A binder for this site on pyridoxine/pyridoxamine 5'-phosphate oxidase from Micrococcales faces a mixed chemical problem. The surface, much of it loop, sets aromatic and aliphatic side chains among charged ones and exposed backbone. Covering the nonpolar groups is favorable, but any polar group that loses its water needs a new partner.

Target sequence: MTLDPQDRAAIAAHVREEGRGIVATVTPDGEPEAALVGITALDDGTLIFNVVPWARKLANIEANGRAAVVVGTTARVSVQFEGAATITEGDEAEHFAAEFERLMPGSKSRYEGYEVVVVRPEWLRVYDVSHRPPLVVEAAW

The starting design is a helical minibinder of 63 residues: MYSKEKVIFYIDDFLGPEFAESVARIDATLGGKKEVSKEDIKAAVRKNLMPLDAQNTINNLFN

Predicted complex (target, then binder):
């Protein structure tokens, strides 16, 4: 029927199918900022994207560890995520970079200078405009 | 100032292989410099991509 927000693997598969998303972060002064990223997801719902070393979102995540993500802006089904964002380091960064390259063919997540960011959603909302009225469902993770 | 080599790599990675010709033109527009300014990068991107693609590339690269 429609995506079940309790089915993390199905949500992750939708993120992988879309491949791009909008990431929103907040400056230390409370100002919202948003950027388009290439993004994928693991079956447990963890979102992964790369950040260039000078990106504004990197400093914002360092300051407050939070992000919101929207995926599926051109699809009939979009998903909003809110949760904790972590700039990965060391072995963890190598793990997530390898997963990103496996899931996003051709991507060079291990390239020097990239920071690998993960978002672990705590809440999400699915909008499915295939229905009239649109189906809106939410979940806490 | 930004490393031209790294900037071209990040742009190429973001756009993907269907944009290889456009990336080559961006590279050529920036010339043989080792480092380039943010404004030169934006101008080169805008010159060589359709407006939406240019805006998305600039947004991804700098935000």
């Amino acid at each position: 029927m429609t995506l079940d927000p309790q089915d993390r693997a199905a949500i992750a598969a939708h993120v992988r199918e879309e491949g791009r998303g909008i990431v929103a972060t907040v400056t230390p002064d409370g100002e919202p900022e948003a950027a388009l990223v290439g993004i994928t997801a693991l079956d447990d719902g963890t979102l992964i994207f790369n950040v260039v070393p000078w990106a504004r979102k990197l400093a914002n995540i360092e300051a407050n560890g939070r992000a919101a993500v929207v995926v599926g802006t051109t699809a009939r089904v979009s998903v909003q995520f809110e949760g904790a964002a972590t700039i990965t380091e060391g072995d963890e960064a190598e793990h997530f970079a390898a997963e990103f390259e496996r899931l996003m063919p051709g991507s060079k997540s291990r390239y020097e200078g990239y920071e690998v960011v993960v978002v672990r959603p705590e809440w999400l909302r699915v909008y499915d405009v295939s229905h009239r009225p649109p189906l809106v469902v939410e979940a806490a993770w | 100032m930004y490393s031209k080599e790294k900037v071209i790599f990040y742009i190429d990675d973001f756009l993907g292989p269907e944009f290889a010709e456009s990336v080559a033109r961006i590279d050529a527009t920036l010339g043989g410099k080792k480092e380039v300014s943010k404004e030169d990068i934006k101008a080169a991107v805008r010159k060589n991509l359709m407006p939406l693609d240019a805006q998305n590339t600039i947004n991804n690269l700098f935000n």

Every structure and outcome here is a computed view of the interface, and none comes from an experiment. Each variant is built on the best design so far, called the baseline, and compared with it. Edits always refer to the binder.

Variant 1 is Y2H+F9W+L15R. Y2, in the opening loop, rests on target W54. In helix 1, F9 lies against target K108 and Y111, and L15 grazes target R20. Predicted affinity decreases. The model cannot place this variant reliably, so there are no new contacts to read, and the loss cannot be assigned to any one edit.

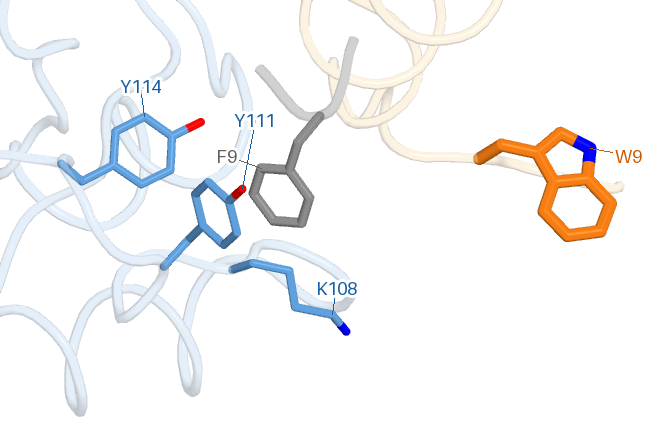
F9W overlaid on the baseline pose near target K108, Y111 and Y114, with the old side chain gray, the new one orange and target residues blue. Each close-up shows one of several predicted models, with close polar atoms joined by dashes; the text goes by what most predictions agree on, which may be fewer bonds.

Variant 2, F62L, changes a helix 4 residue that only brushes target W54 and R56. It scores below the baseline, and its binding mode is uncertain. Such light contacts explain little, though the ring may help support the binder's own helix packing.

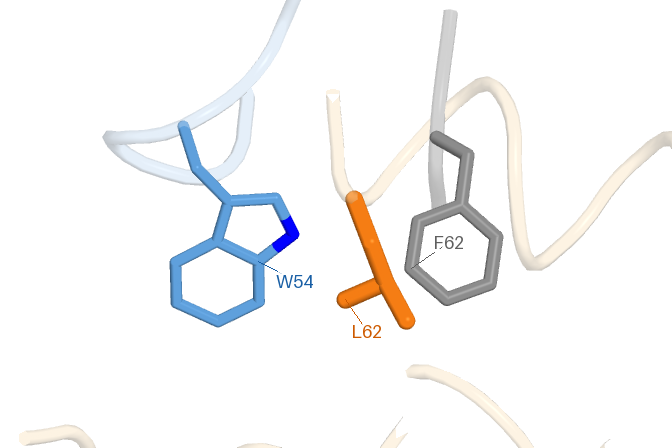
F62L beside target W54.

Next door, L61 leans on target W54 and hydrogen bonds to it through the binder backbone. Variant 3, L61Y, is predicted to diminish binding. No dependable complex emerges; a rigid phenol may be too bulky or too polar for the space leucine occupies.

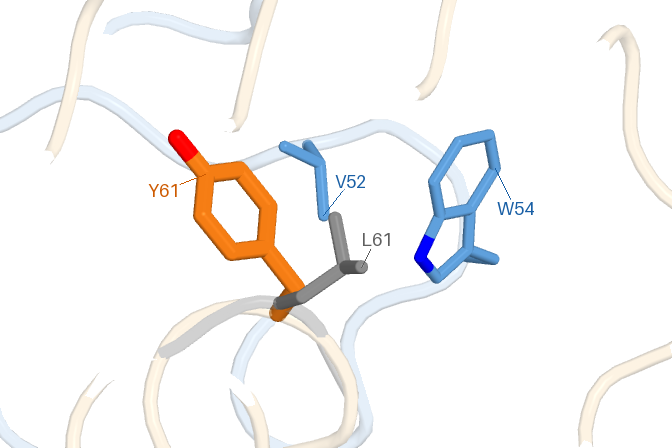
L61Y overlaid on the baseline pose, with target V52 and W54.

Variant 4 is Y10R+D13E+N60H. In helix 1, Y10 nestles among target V52, P53, W54, Y111 and Y114 and hydrogen bonds to the E112 backbone, while D13 bonds to target Y114 and the K108 backbone. N60, in helix 4, bonds to the backbone of target L36. Predicted affinity decreases, and the placement becomes unreliable. Putting a charge in the tyrosine's largely nonpolar niche is a plausible cause, but all three edits alter hydrogen bonding groups.

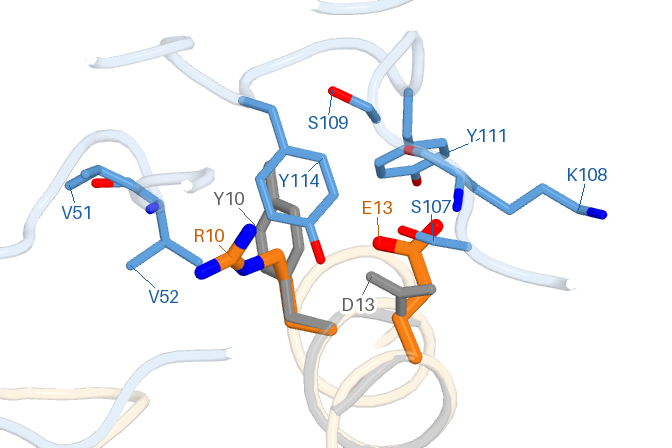
Y10R and D13E overlaid on the baseline pose, near target V52, K108, Y111 and Y114.

Variant 5, F9T, replaces the helix 1 ring that lies against target K108 and Y111. This one scores above the baseline. T9 both touches target Y111 and hydrogen bonds to it, and salt bridges appear from binder K6 to target E112 and from binder D12 to target K108. The smaller, polar side chain probably lets these charged neighbors reach their partners. F9T is carried forward.

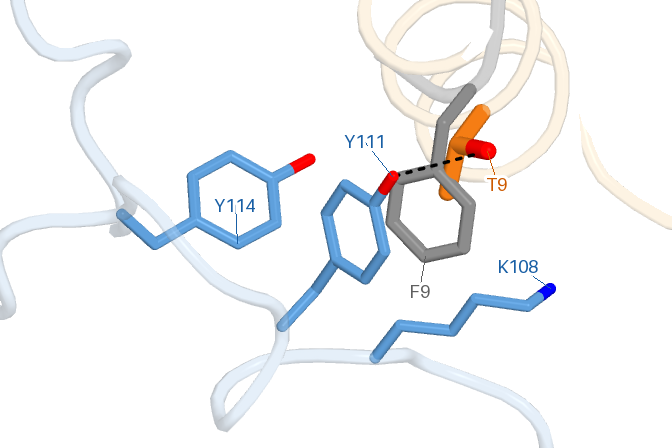
F9T with target K108, Y111 and Y114.

Variant 6 is L52E, at a helix 4 position with no lasting target contact. Predicted affinity increases greatly. E52 makes no steady contact either, but the end of its helix engages differently. Binder F62 now rests on target W54 and forms a backbone-to-backbone hydrogen bond with target R56, and the backbone of binder N60 bonds to target K57. Binder N59 loses its bond to target L36, and binder N63 gives up a backbone bond to target K57. Glutamate may shift the helix or complement the site's basic residues from a distance. L52E joins the baseline.

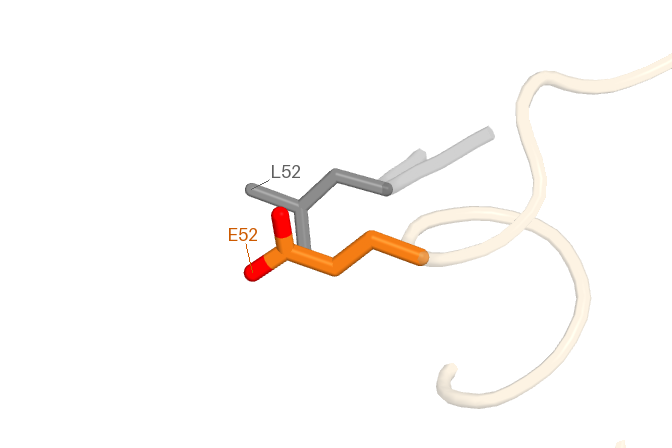
L52E, with no target residue near enough to draw.

Variant 7 combines D13E+F14V+N63R. D13 hydrogen bonds to target K108 and Y114, F14 covers target R20 and L36, and the terminal N63 bonds to target R56 and K57. The variant scores far below the baseline and has no trustworthy docked position. A longer acid, a smaller hydrophobe and a positive charge beside basic residues could each contribute.

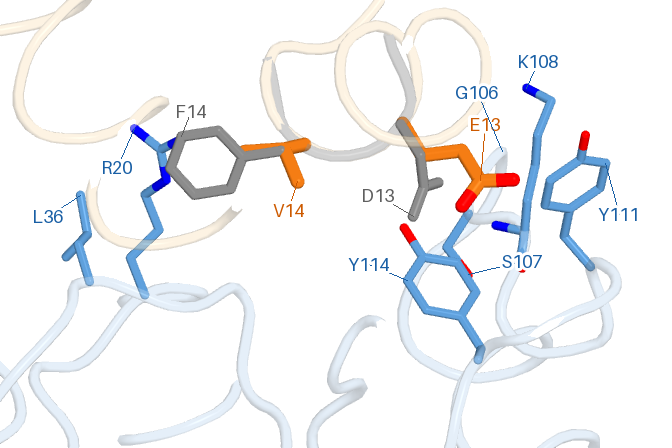
D13E and F14V overlaid on the baseline pose, near target R20, L36, K108 and Y114.

Variant 8, L61M, edits the helix 4 residue whose backbone bonds to target W54. It is predicted to diminish binding sharply. Yet M61 keeps that bond and contacts target V52 and W54, while binder N59 reaches target A35 and the L36 backbone. The contacts do not explain the loss, a reminder that added contacts need not mean a better interface.

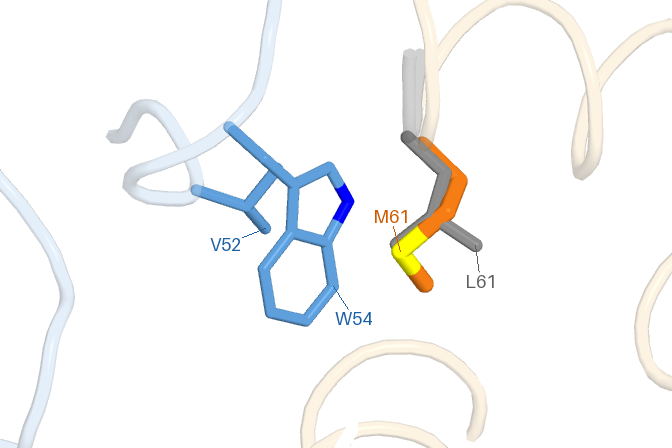
L61M with target V52 and W54.

Variant 9 makes the edit E18P in a binder loop with no persistent target contact. Predicted affinity decreases steeply. P18 also stays off the target, but the contacts that binder N60 and F62 gained with L52E disappear, and the older bonds of N59 and N63 return. Proline's restricted backbone, or the lost negative charge, may change how helix 4 meets the target.

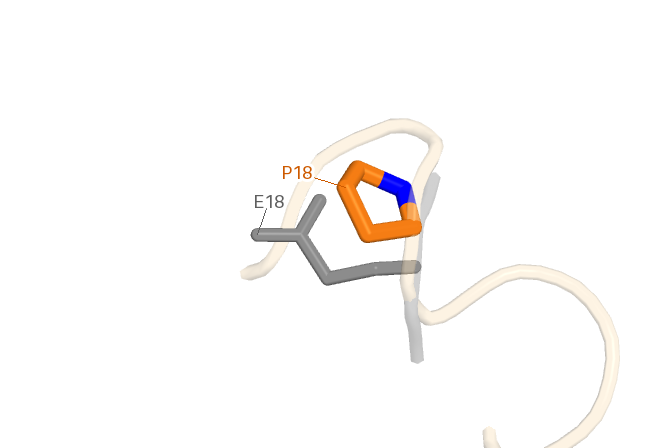
E18P, with no target residue within drawing range.

Variant 10 is Y2R+Y10R+N56Q. Both tyrosines touch target W54, Y10 also reaches target Y111 and Y114, and N56 in helix 4 sits against target L36. The result falls far below the baseline, with no well-defined complex. Y10R has now appeared in two losing variants, which casts suspicion on it without isolating it.

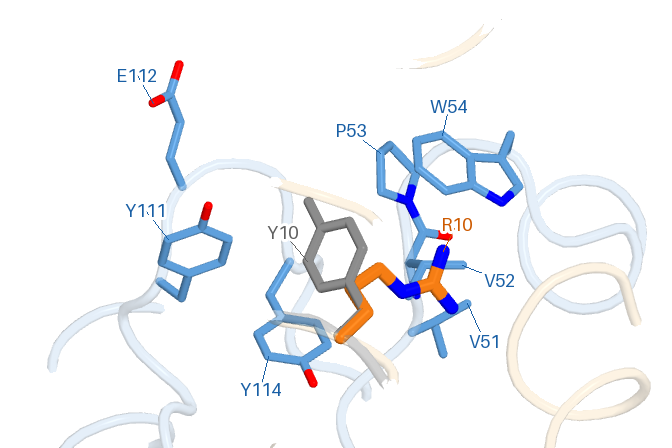
Y10R overlaid on the baseline pose, among target V52, P53, W54, Y111, E112 and Y114.

Variant 11 is K38E+M50S+L61M. Neither K38 in helix 3 nor M50 in a loop holds a target contact, while the L61 backbone bonds to target W54. Together the edits are predicted to boost binding. M61 retains the bond and lies against W54, and E38 and S50 remain outside the interface. Since L61M alone scores poorly, the gain seems to depend on one or both of the other edits, perhaps through overall charge or loop shape. All three are carried forward.

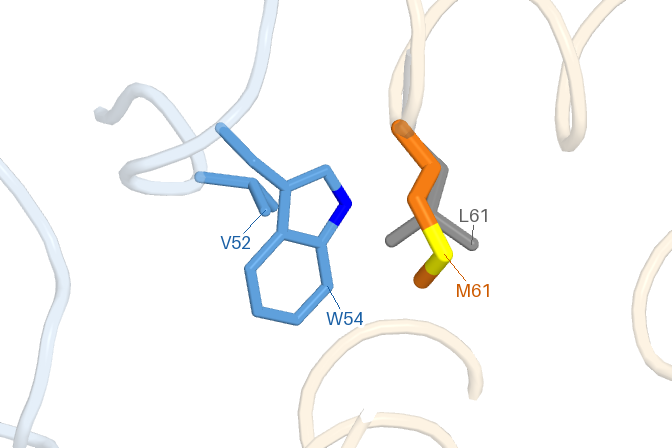
L61M, from the combined variant, beside target V52 and W54.

Variant 12 is K6N+V7I+N63R. In helix 1, K6 touches target Y111 and pairs with target E112, and V7 touches target W54. N63 makes backbone bonds with target R56 and K57. Predicted affinity decreases greatly, and the model finds no convincing arrangement. Asparagine cannot keep the salt bridge, though a larger residue at 7 or the added arginine may also matter.

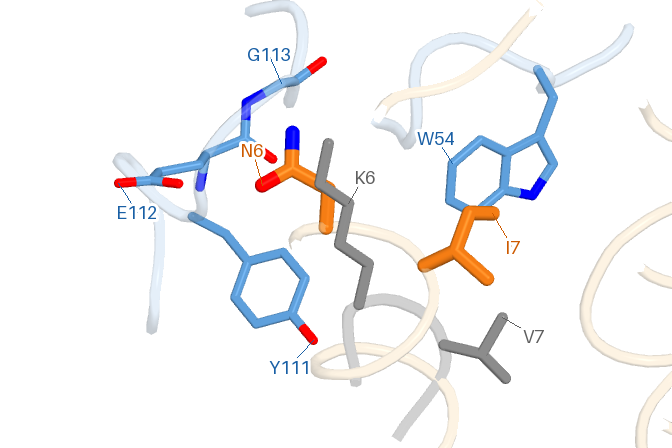
K6N and V7I near target W54, Y111, E112 and G113.

Variant 13, D13N, alters the helix 1 acid that sits against target K108 and Y114, hydrogen bonding to Y114 and the K108 backbone. It scores far below the baseline and cannot be placed with confidence. Asparagine is nearly the same size, but it removes the charge and swaps an acceptor oxygen for a donor group. The site therefore appears to need the carboxylate itself.

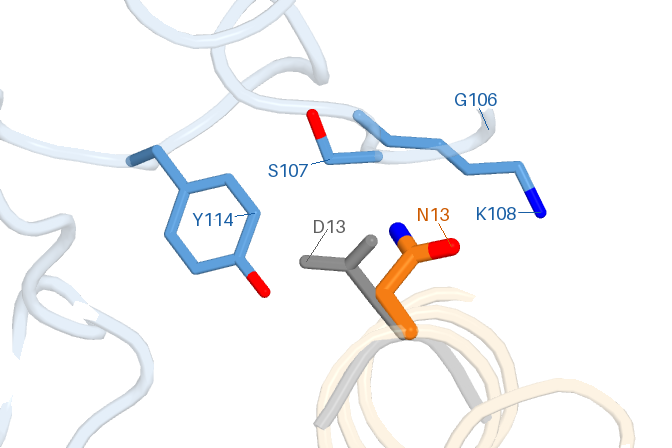
D13N overlaid on the baseline pose, with target G106, S107, K108 and Y114.

Variant 14, Y10F, concerns the helix 1 ring lodged between target W54, Y111 and Y114, whose hydroxyl bonds to the target E112 backbone. The edit is predicted to diminish binding substantially. F10 keeps the ring contacts and adds target G113, but the hydrogen bond is gone. So are the salt bridge from binder K6 to target E112 and the bond from binder T9 to target Y111. The hydroxyl likely aligns this whole polar network.

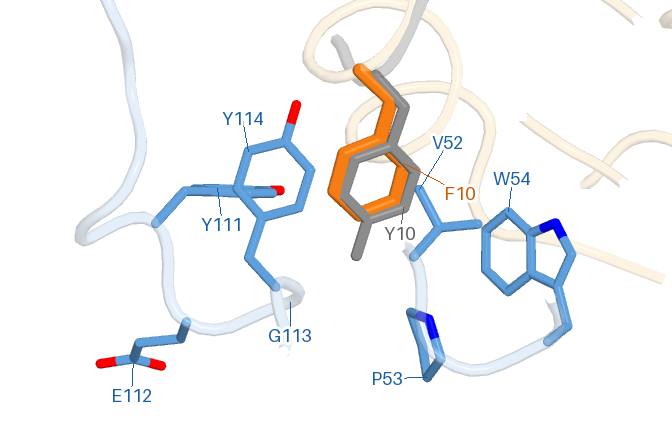
Y10F among target V52, P53, W54, Y111, E112, G113 and Y114.

Variant 15 is M61Y, where methionine meets target W54 through both side chain and backbone. A large decrease in predicted affinity follows, and the binding geometry is unresolved. Tyrosine has now lost against both leucine and methionine, suggesting that its ring fits poorly here.

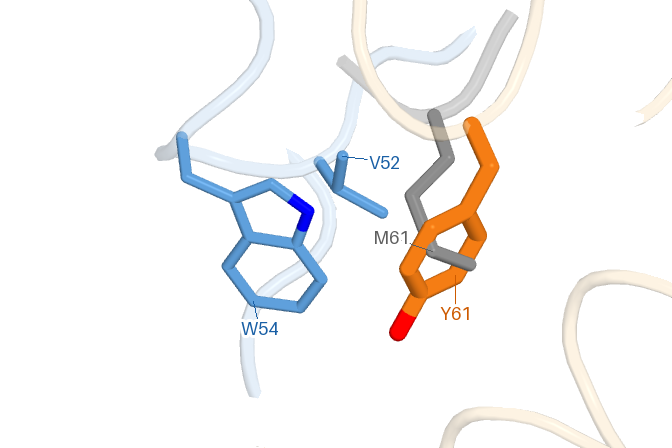
M61Y overlaid on the baseline pose, beside target V52 and W54.

Variant 16 is K6M+V7A+T9F, all in helix 1. K6 pairs with target E112, V7 rests on target W54, and T9 bonds to target Y111. It scores far below the baseline. M6 only skims target W54 and E112, and A7 scarcely reaches W54. F9 contacts target K108 instead of Y111, and binder Y10 also loses its contact with Y111. The helix's grip probably loosens at several points, with no single edit shown to be responsible.

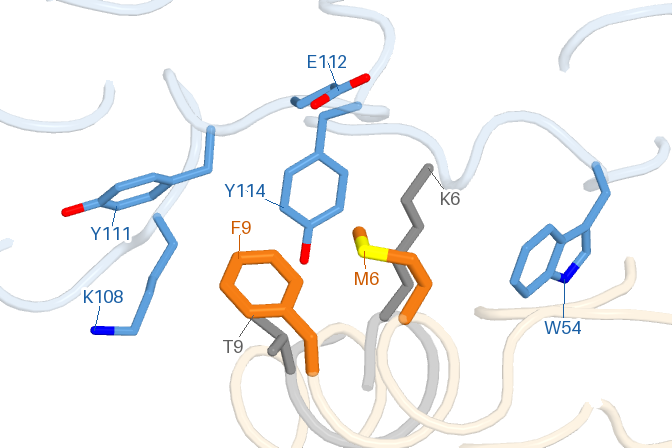
T9F and K6M near target W54, K108, Y111, E112 and Y114.

The best design overall is variant 11, which carries F9T+K38E+M50S+L52E+L61M. It scores far above the start, and its interface is predicted with confidence.

Final sequence: MYSKEKVITYIDDFLGPEFAESVARIDATLGGKKEVSEEDIKAAVRKNLSPEDAQNTINNMFN

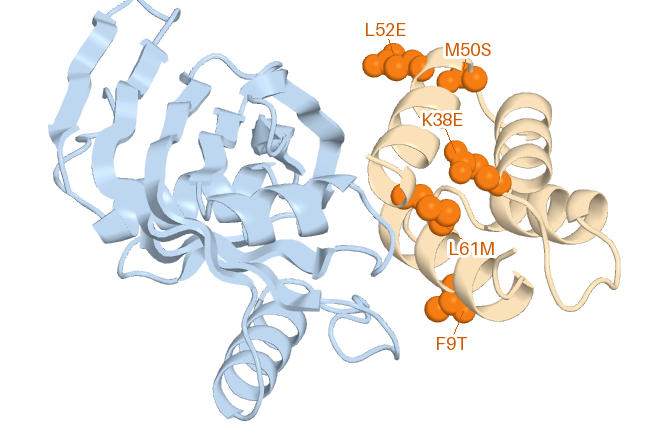
The final complex, with the target pale blue, the binder pale orange and the side chains that differ from the start as orange spheres.

The predictions favor a binder whose helix 1 matches the target loop from K108 to Y114 with precise polar chemistry. Single edits give the clearest evidence: a tyrosine at binder position 10 with its hydroxyl intact, a charged aspartate at 13, and a small hydrogen bonding threonine at 9. Around them, binder K6 and D12 pair with target E112 and K108. Target W54 is the nonpolar hub, met by binder Y2, V7, Y10, M61 and F62, while binder F14 and N56 cover target L36. Binder positions 60 to 63 add backbone hydrogen bonds to target W54, R56 and K57.

Away from the interface, the predictions favor glutamate at binder position 52, and they support methionine at 61 only in the company of E38 and S50. They disfavor large rings at 9, tyrosine at 61, leucine at 62 and proline at 18. Arginine at 10 or 63 also looks unfavorable, although it is tested only alongside other edits.